The target was the inclusion body protein from Flavobacterium.

Target sequence: MADVIVTLHVDTSKISEKNVDSCSNFGQEPGISNEDFSTLAKVGDTIIWKGVSSSTPETDIVNITKVHHHSGNNVFKEDNMKGHGHPEKVSAAVKKDTNGNHETYTLFFTVYNGEKKRGGQYHIDPKLAINP

Starting minibinder sequence: SQLSEEEEAEERRVDRYNRRYGRLKLIEAGVAKGMAAEMQKKLEAVEQEMAEDPDAVEGESMRALKARVRAKLAAAQ

Computed backbone of the complex, before any changes:
């Protein structure tokens, strides 16, 4: 059983609703889009999603506010995993595999430039694949 | 179909927390840049605001950040 850390890096100096994908990444190989990025885990692992500012890490905050994933196999205990802590992070225990499939989920986050909220709630739709 | 009053109030509480947390991080950065006297005044203002807010939630992260900022201010003065 392991913790699988997924870190979203956000250019908090430039992000807007129109450029989320170009202003964010998970540290994936060049040429892999955020939507094609797939987190690999095993049943029994805990996935932890957290966010950081790539442009302004000393003063800016990225909160992971929610992960939404619907699966017929109930990969997680519930479909919506809310963020907790400060900065907010989402933690979810993996209960079932994805039978060799990469499944899409929605990652929700908010951004603060120091004391000022920047924009509303952002989202991206990456993938996960869970092995037995 | 709509966010409840309770959900909206929770969002506002979270927003206030995040704004204060970010303000403390800005203060910390200012101390590192040698602006300790100005940052001391800003810290006192944040602490006053929090003391006057009946809905303020500190938690471990806020307490730890406040303690870290105070320690850096003391070392700089």
């Amino acid at each position: 059983m392991a913790d699988v850390i997924v870190t979203l890096h956000v250019d908090t100096s430039k992000i807007s609703e129109k450029n989320v994908d170009s202003c964010s990444n998970f540290g994936q190989e060049p040429g892999i889009s955020n939507e094609d990025f797939s987190t690999l885990a095993k049943v029994g692992d805990t996935i932890i999603w957290k966010g950081v500012s790539s442009s302004t890490p000393e003063t800016d905050i990225v909160n992971i506010t929610k992960v939404h994933h619907h699966s017929g196999n109930n990969v997680f205990k519930e479909d919506n995993m809310k963020g907790h802590g400060h900065p907010e992070k989402v933690s979810a225990a993996v209960k079932k595999d994805t039978n060799g499939n990469h499944e899409t989920y929605t990652l929700f986050f908010t951004v603060y430039n120091g004391e000022k909220k920047r924009g509303g709630q952002y989202h991206i739709d990456p993938k996960l694949a869970i092995n037995p | 179909s709509q966010l409840s009053e309770e959900e909206e109030a929770e969002e506002r509480r979270v927003d206030r927390y995040n704004r204060r947390y970010g303000r403390l991080k800005l203060i910390e950065a200012g101390v590192a840049k040698g602006m300790a006297a100005e940052m001391q005044k800003k810290l006192e203002a944040v602490e006053q605001e929090m003391a006057e807010d009946p809905d303020a939630v500190e938690g471990e992260s806020m307490r730890a950040l406040k303690a870290r900022v105070r320690a850096k201010l003391a070392a700089a003065q």

All structures and binding effects here were predicted rather than measured, and experiments might disagree.

The first mutant, Y to L at binder position 17, left predicted binding about the same. Leucine lay against target H86 as tyrosine had. Binder N18 gained a hydrogen bond to that histidine and binder Y21 settled against target H86 and P87, without net benefit. The starting design remained the incumbent.

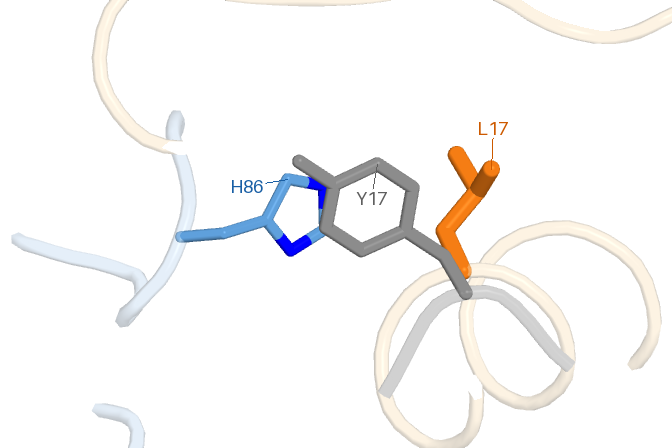
Y to L at position 17 beside target H86, with the old side chain gray, the new one orange and the target blue. Only one of the repeated predictions is pictured each time, with dashes for its possible hydrogen bonds; the text follows the consensus of the predictions, so the two can differ.

R to M at position 19 was expected to hurt greatly. The arginine had rested on target E115 and hydrogen-bonded to its backbone. Methionine's side chain cannot donate that bond, which may explain why the mutant had no reliable placement on the target. It was dropped.

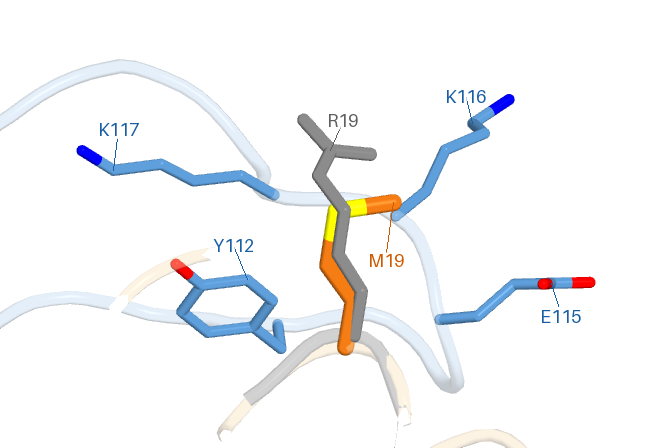
R to M at position 19, overlaid on the earlier pose, near target Y112 and E115.

With K to N at position 25 and A to Q at position 29, predicted binding was far weaker. Binder K25 had lain across target T59 and I61, while A29 only grazed that threonine. No convincing complex emerged, and the pair was discarded. Short, polar asparagine may have covered the patch poorly, but neither mutation was tested alone.

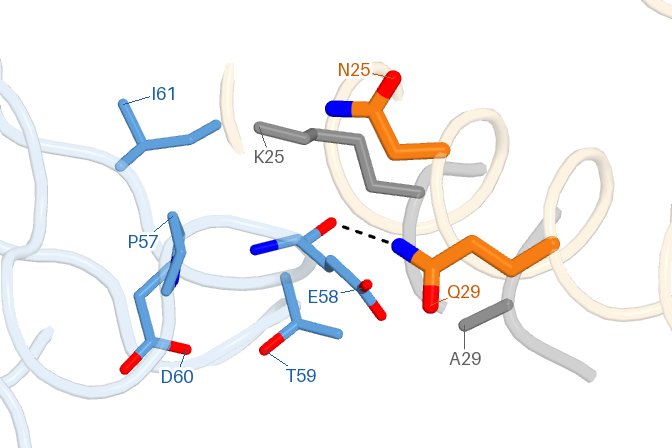
K to N at position 25 and A to Q at position 29, near target T59 and I61.

Combining D to S at position 15 with R to Q at position 19 sharply weakened predicted binding. The original side chains had hydrogen-bonded to target Y112 and the E115 backbone, respectively. Shorter, uncharged replacements perhaps could not keep those bonds, though the pose was too uncertain to tell. The incumbent stayed.

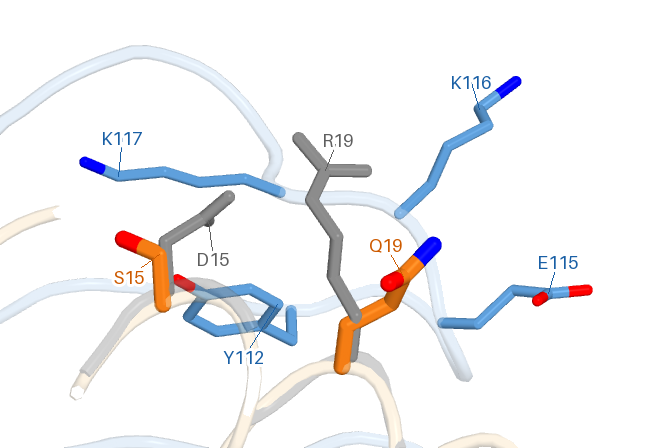
D to S at position 15 and R to Q at position 19, overlaid on the earlier pose, near target Y112 and E115.

K to L at position 25 was expected to help greatly, and this mutant became the incumbent. Leucine covered target T59 and I61 as lysine had, and binder N18 gained a hydrogen bond to target Y112. The threonine methyl and the isoleucine offered a nonpolar surface, which leucine probably matched without the cost of partly burying a charge.

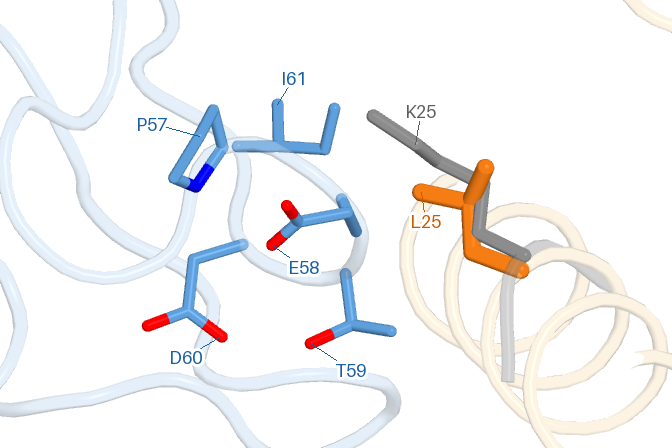
K to L at position 25, near target T59 and I61.

G to H at position 22 together with L to Y at position 26 made predicted binding much weaker. Binder G22 had skimmed target G114 and E115, and binder L26 had leaned on target T59 and G114. The mutant lacked a dependable pose and was set aside. Either ring might have crowded this part of the target.

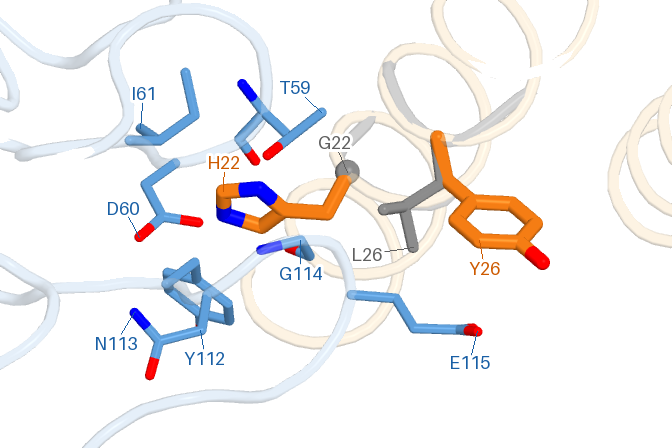
G to H at position 22 and L to Y at position 26, overlaid on the earlier pose, near target T59, G114 and E115.

For Y to H at position 17, predicted binding was far weaker, so the incumbent stood. Tyrosine had rested against target H86, whereas the histidine mutant could not be placed with confidence. Since leucine had been tolerated here, the contacts did not readily explain the loss.

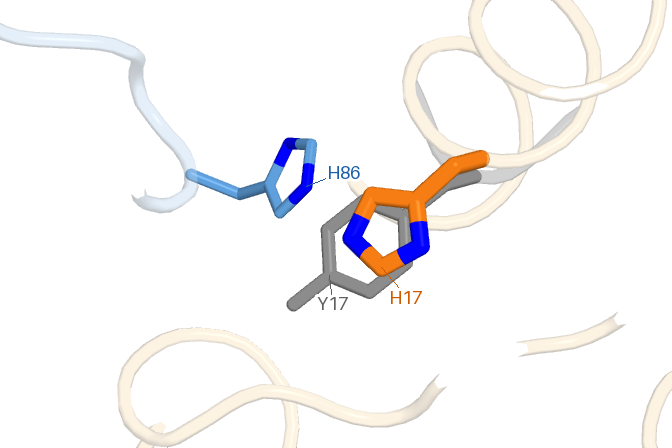
Y to H at position 17, beside target H86.

The next mutant carried N to P at position 18 and S to Q at position 61, a pairing expected to hurt badly. Binder N18 had hydrogen-bonded to target H86 and Y112, and binder S61 to the backbone of that histidine. Proline cannot make asparagine's bonds and may have distorted the first helix, although the glutamine could also have contributed. No reliable pose remained, and neither mutation was kept.

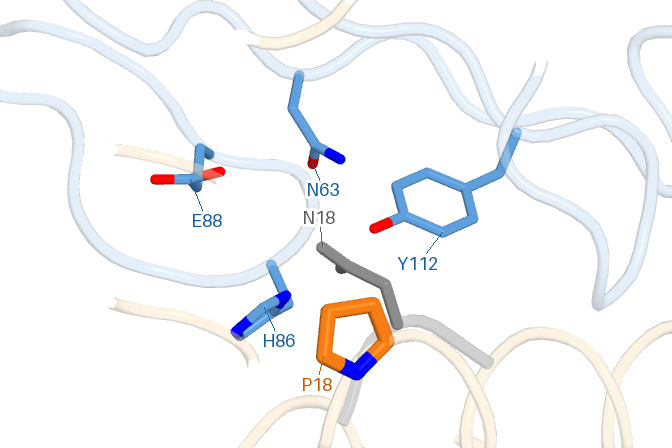
N to P at position 18, overlaid on the earlier pose, near target N63, H86, E88 and Y112.

Y to G at position 17 with S to A at position 61 gave stronger predicted binding, and both entered the incumbent. Glycine hardly reached target H86, while alanine, on the third helix, packed against that histidine in place of serine's hydrogen bond. Binder N18 gained a hydrogen bond to target E88, and binder R19 now lay on target Y112. Smaller side chains may have let the binder settle differently, but neither mutation could be credited alone.

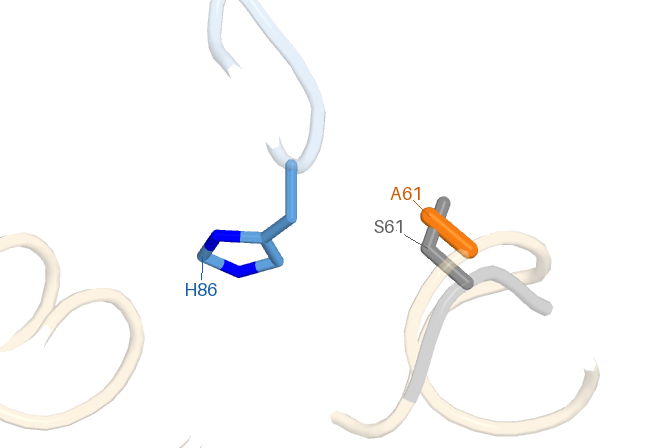
S to A at position 61, beside target H86.

Predicted binding was much weaker after R to Y at position 23 and L to I at position 26. Binder R23 had formed a salt bridge with target E115, whereas tyrosine only brushed target T59 and I61. Binder residue 26 kept target T59 but traded G114 for I61. The changed partners suggested that the binder had shifted, and the pair was rejected.

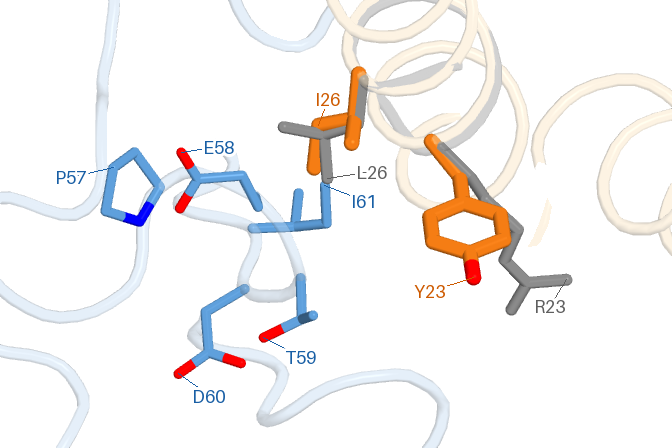
R to Y at position 23 and L to I at position 26, with the old binder overlaid on the new pose, near target T59 and I61.

Y to S at position 21 was expected to hurt severely and was not retained. The tyrosine had spanned target I61 and H86, and without it no trustworthy complex appeared. Serine was probably too small to bridge them.

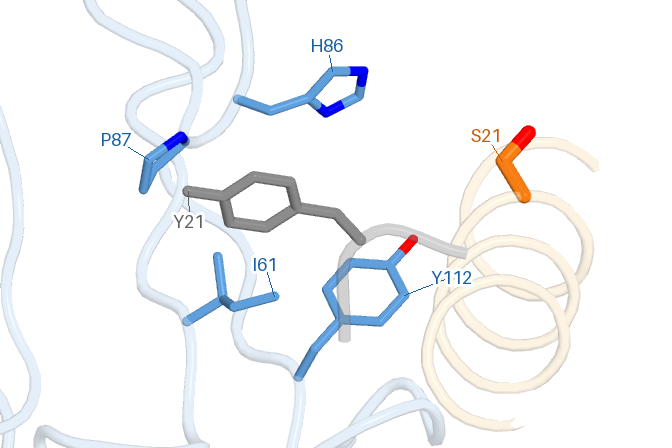
Y to S at position 21, overlaid on the earlier pose, near target I61, H86 and P87.

A to E at position 45 made no appreciable difference to predicted binding. Neither residue at this site on the second helix made lasting contact with the target. The incumbent kept alanine.

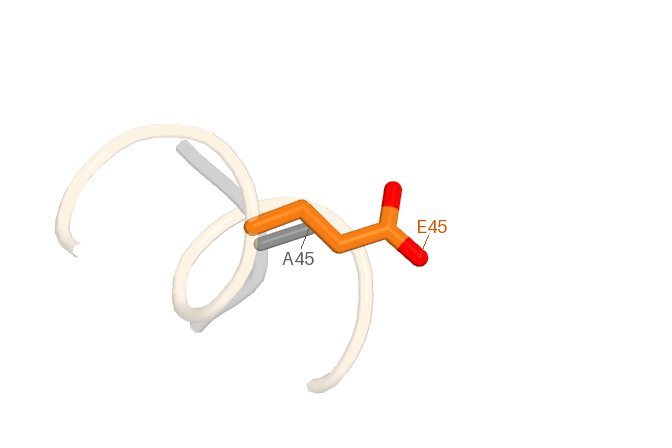
A to E at position 45, with no target residue close enough to draw.

After R to H at position 23, predicted binding was essentially unchanged. Histidine still lay against target E115, with a hydrogen bond replacing the salt bridge, so a polar partner seemed sufficient there. Arginine stayed in the incumbent.

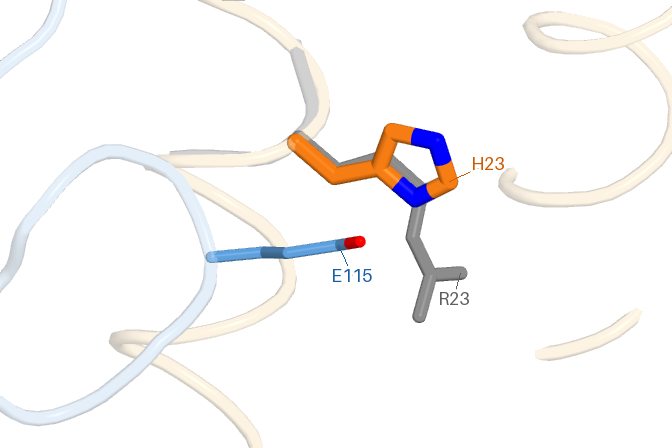
R to H at position 23, beside target E115.

Changing D to N at position 15 left predicted binding far weaker. Aspartate had hydrogen-bonded to target Y112, and the mutant had no well-defined pose despite its similarly sized side chain. The charged carboxylate may have been a better acceptor for the tyrosine hydroxyl than the neutral amide. Aspartate was retained.

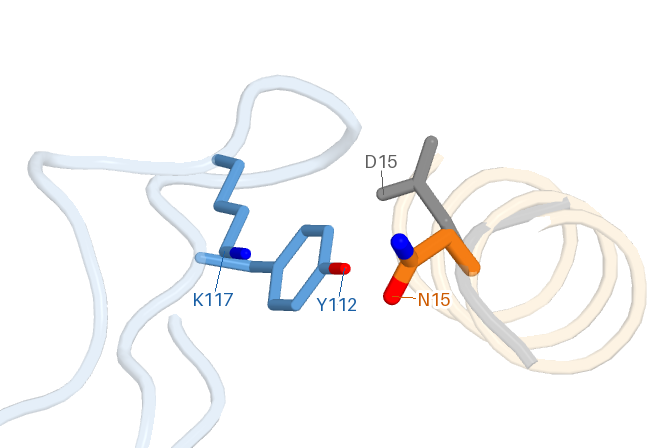
D to N at position 15, overlaid on the earlier pose, near target Y112 and K117.

L to Y at position 25 was expected to hurt considerably, and leucine stayed. Tyrosine still covered target T59 and I61, but binder N18 exchanged its hydrogen bonds to target H86 and E88 for a bond to N63, and binder R19 came off target Y112. The larger ring may have nudged the helix, disturbing contacts farther along it.

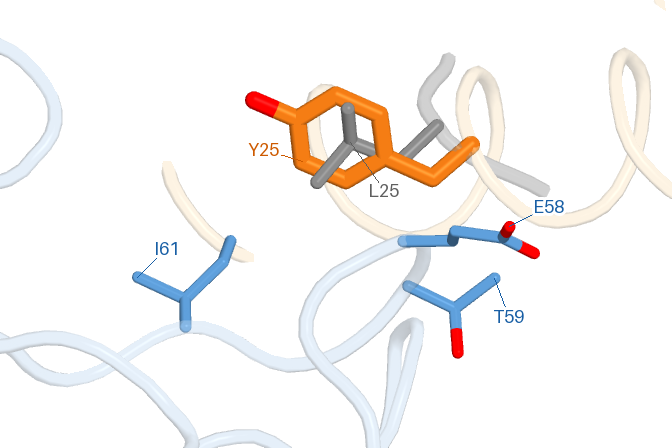
L to Y at position 25, near target E58, T59 and I61.

With G to D at position 59, predicted binding was stronger, and the mutant became the incumbent. The glycine, in a binder loop, had made no persistent contact, whereas aspartate hydrogen-bonded to target H86. Binder N18 lost its own bond to that histidine, for which the carboxylate was possibly the better partner.

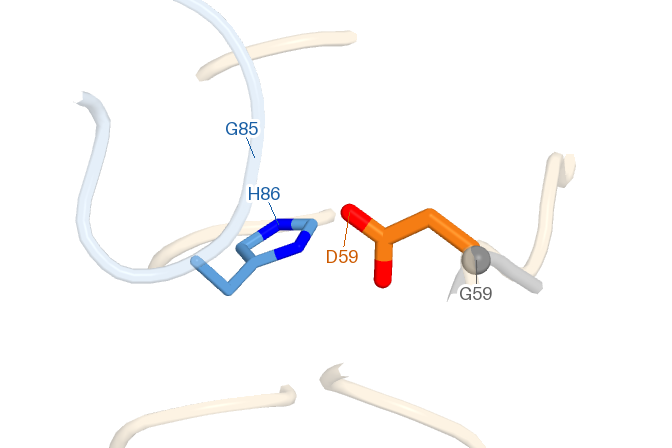
G to D at position 59, near target G85 and H86.

The best design overall carried Y to G at position 17, K to L at position 25, G to D at position 59 and S to A at position 61. Its predicted binding was far stronger than the starting design's, and its interface was modelled with confidence.

Final sequence: SQLSEEEEAEERRVDRGNRRYGRLLLIEAGVAKGMAAEMQKKLEAVEQEMAEDPDAVEDEAMRALKARVRAKLAAAQ

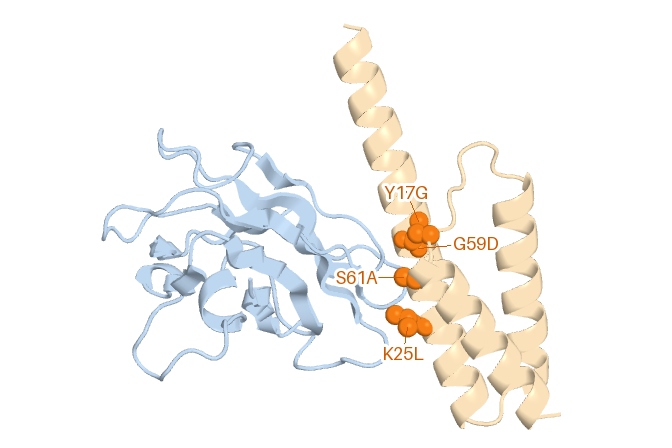
The final complex, with the target pale blue, the binder pale orange and side chains that differ from the start as orange spheres.

The predictions favored a binder whose first helix combined polar anchors with closely fitted packing. The anchors were aspartate at 15 for target Y112, asparagine at 18 for target E88 and Y112, and arginine at 19 for target Y112 and the E115 backbone. Position 23 could meet target E115 with either arginine or histidine. Packing came from tyrosine at 21 across target I61, H86 and P87, leucine at 25 on target T59 and I61, and leucine at 26 on target T59, G114 and E115. Around target H86, the predictions favored aspartate at binder position 59 and, as a pair, glycine at 17 and alanine at 61.

They disfavored asparagine at 15, histidine at 17, methionine at 19, serine at 21 and tyrosine at 25. Proline at 18, asparagine at 25 and bulky rings at 22 and 26 also looked worth avoiding, although that evidence came only from paired mutations.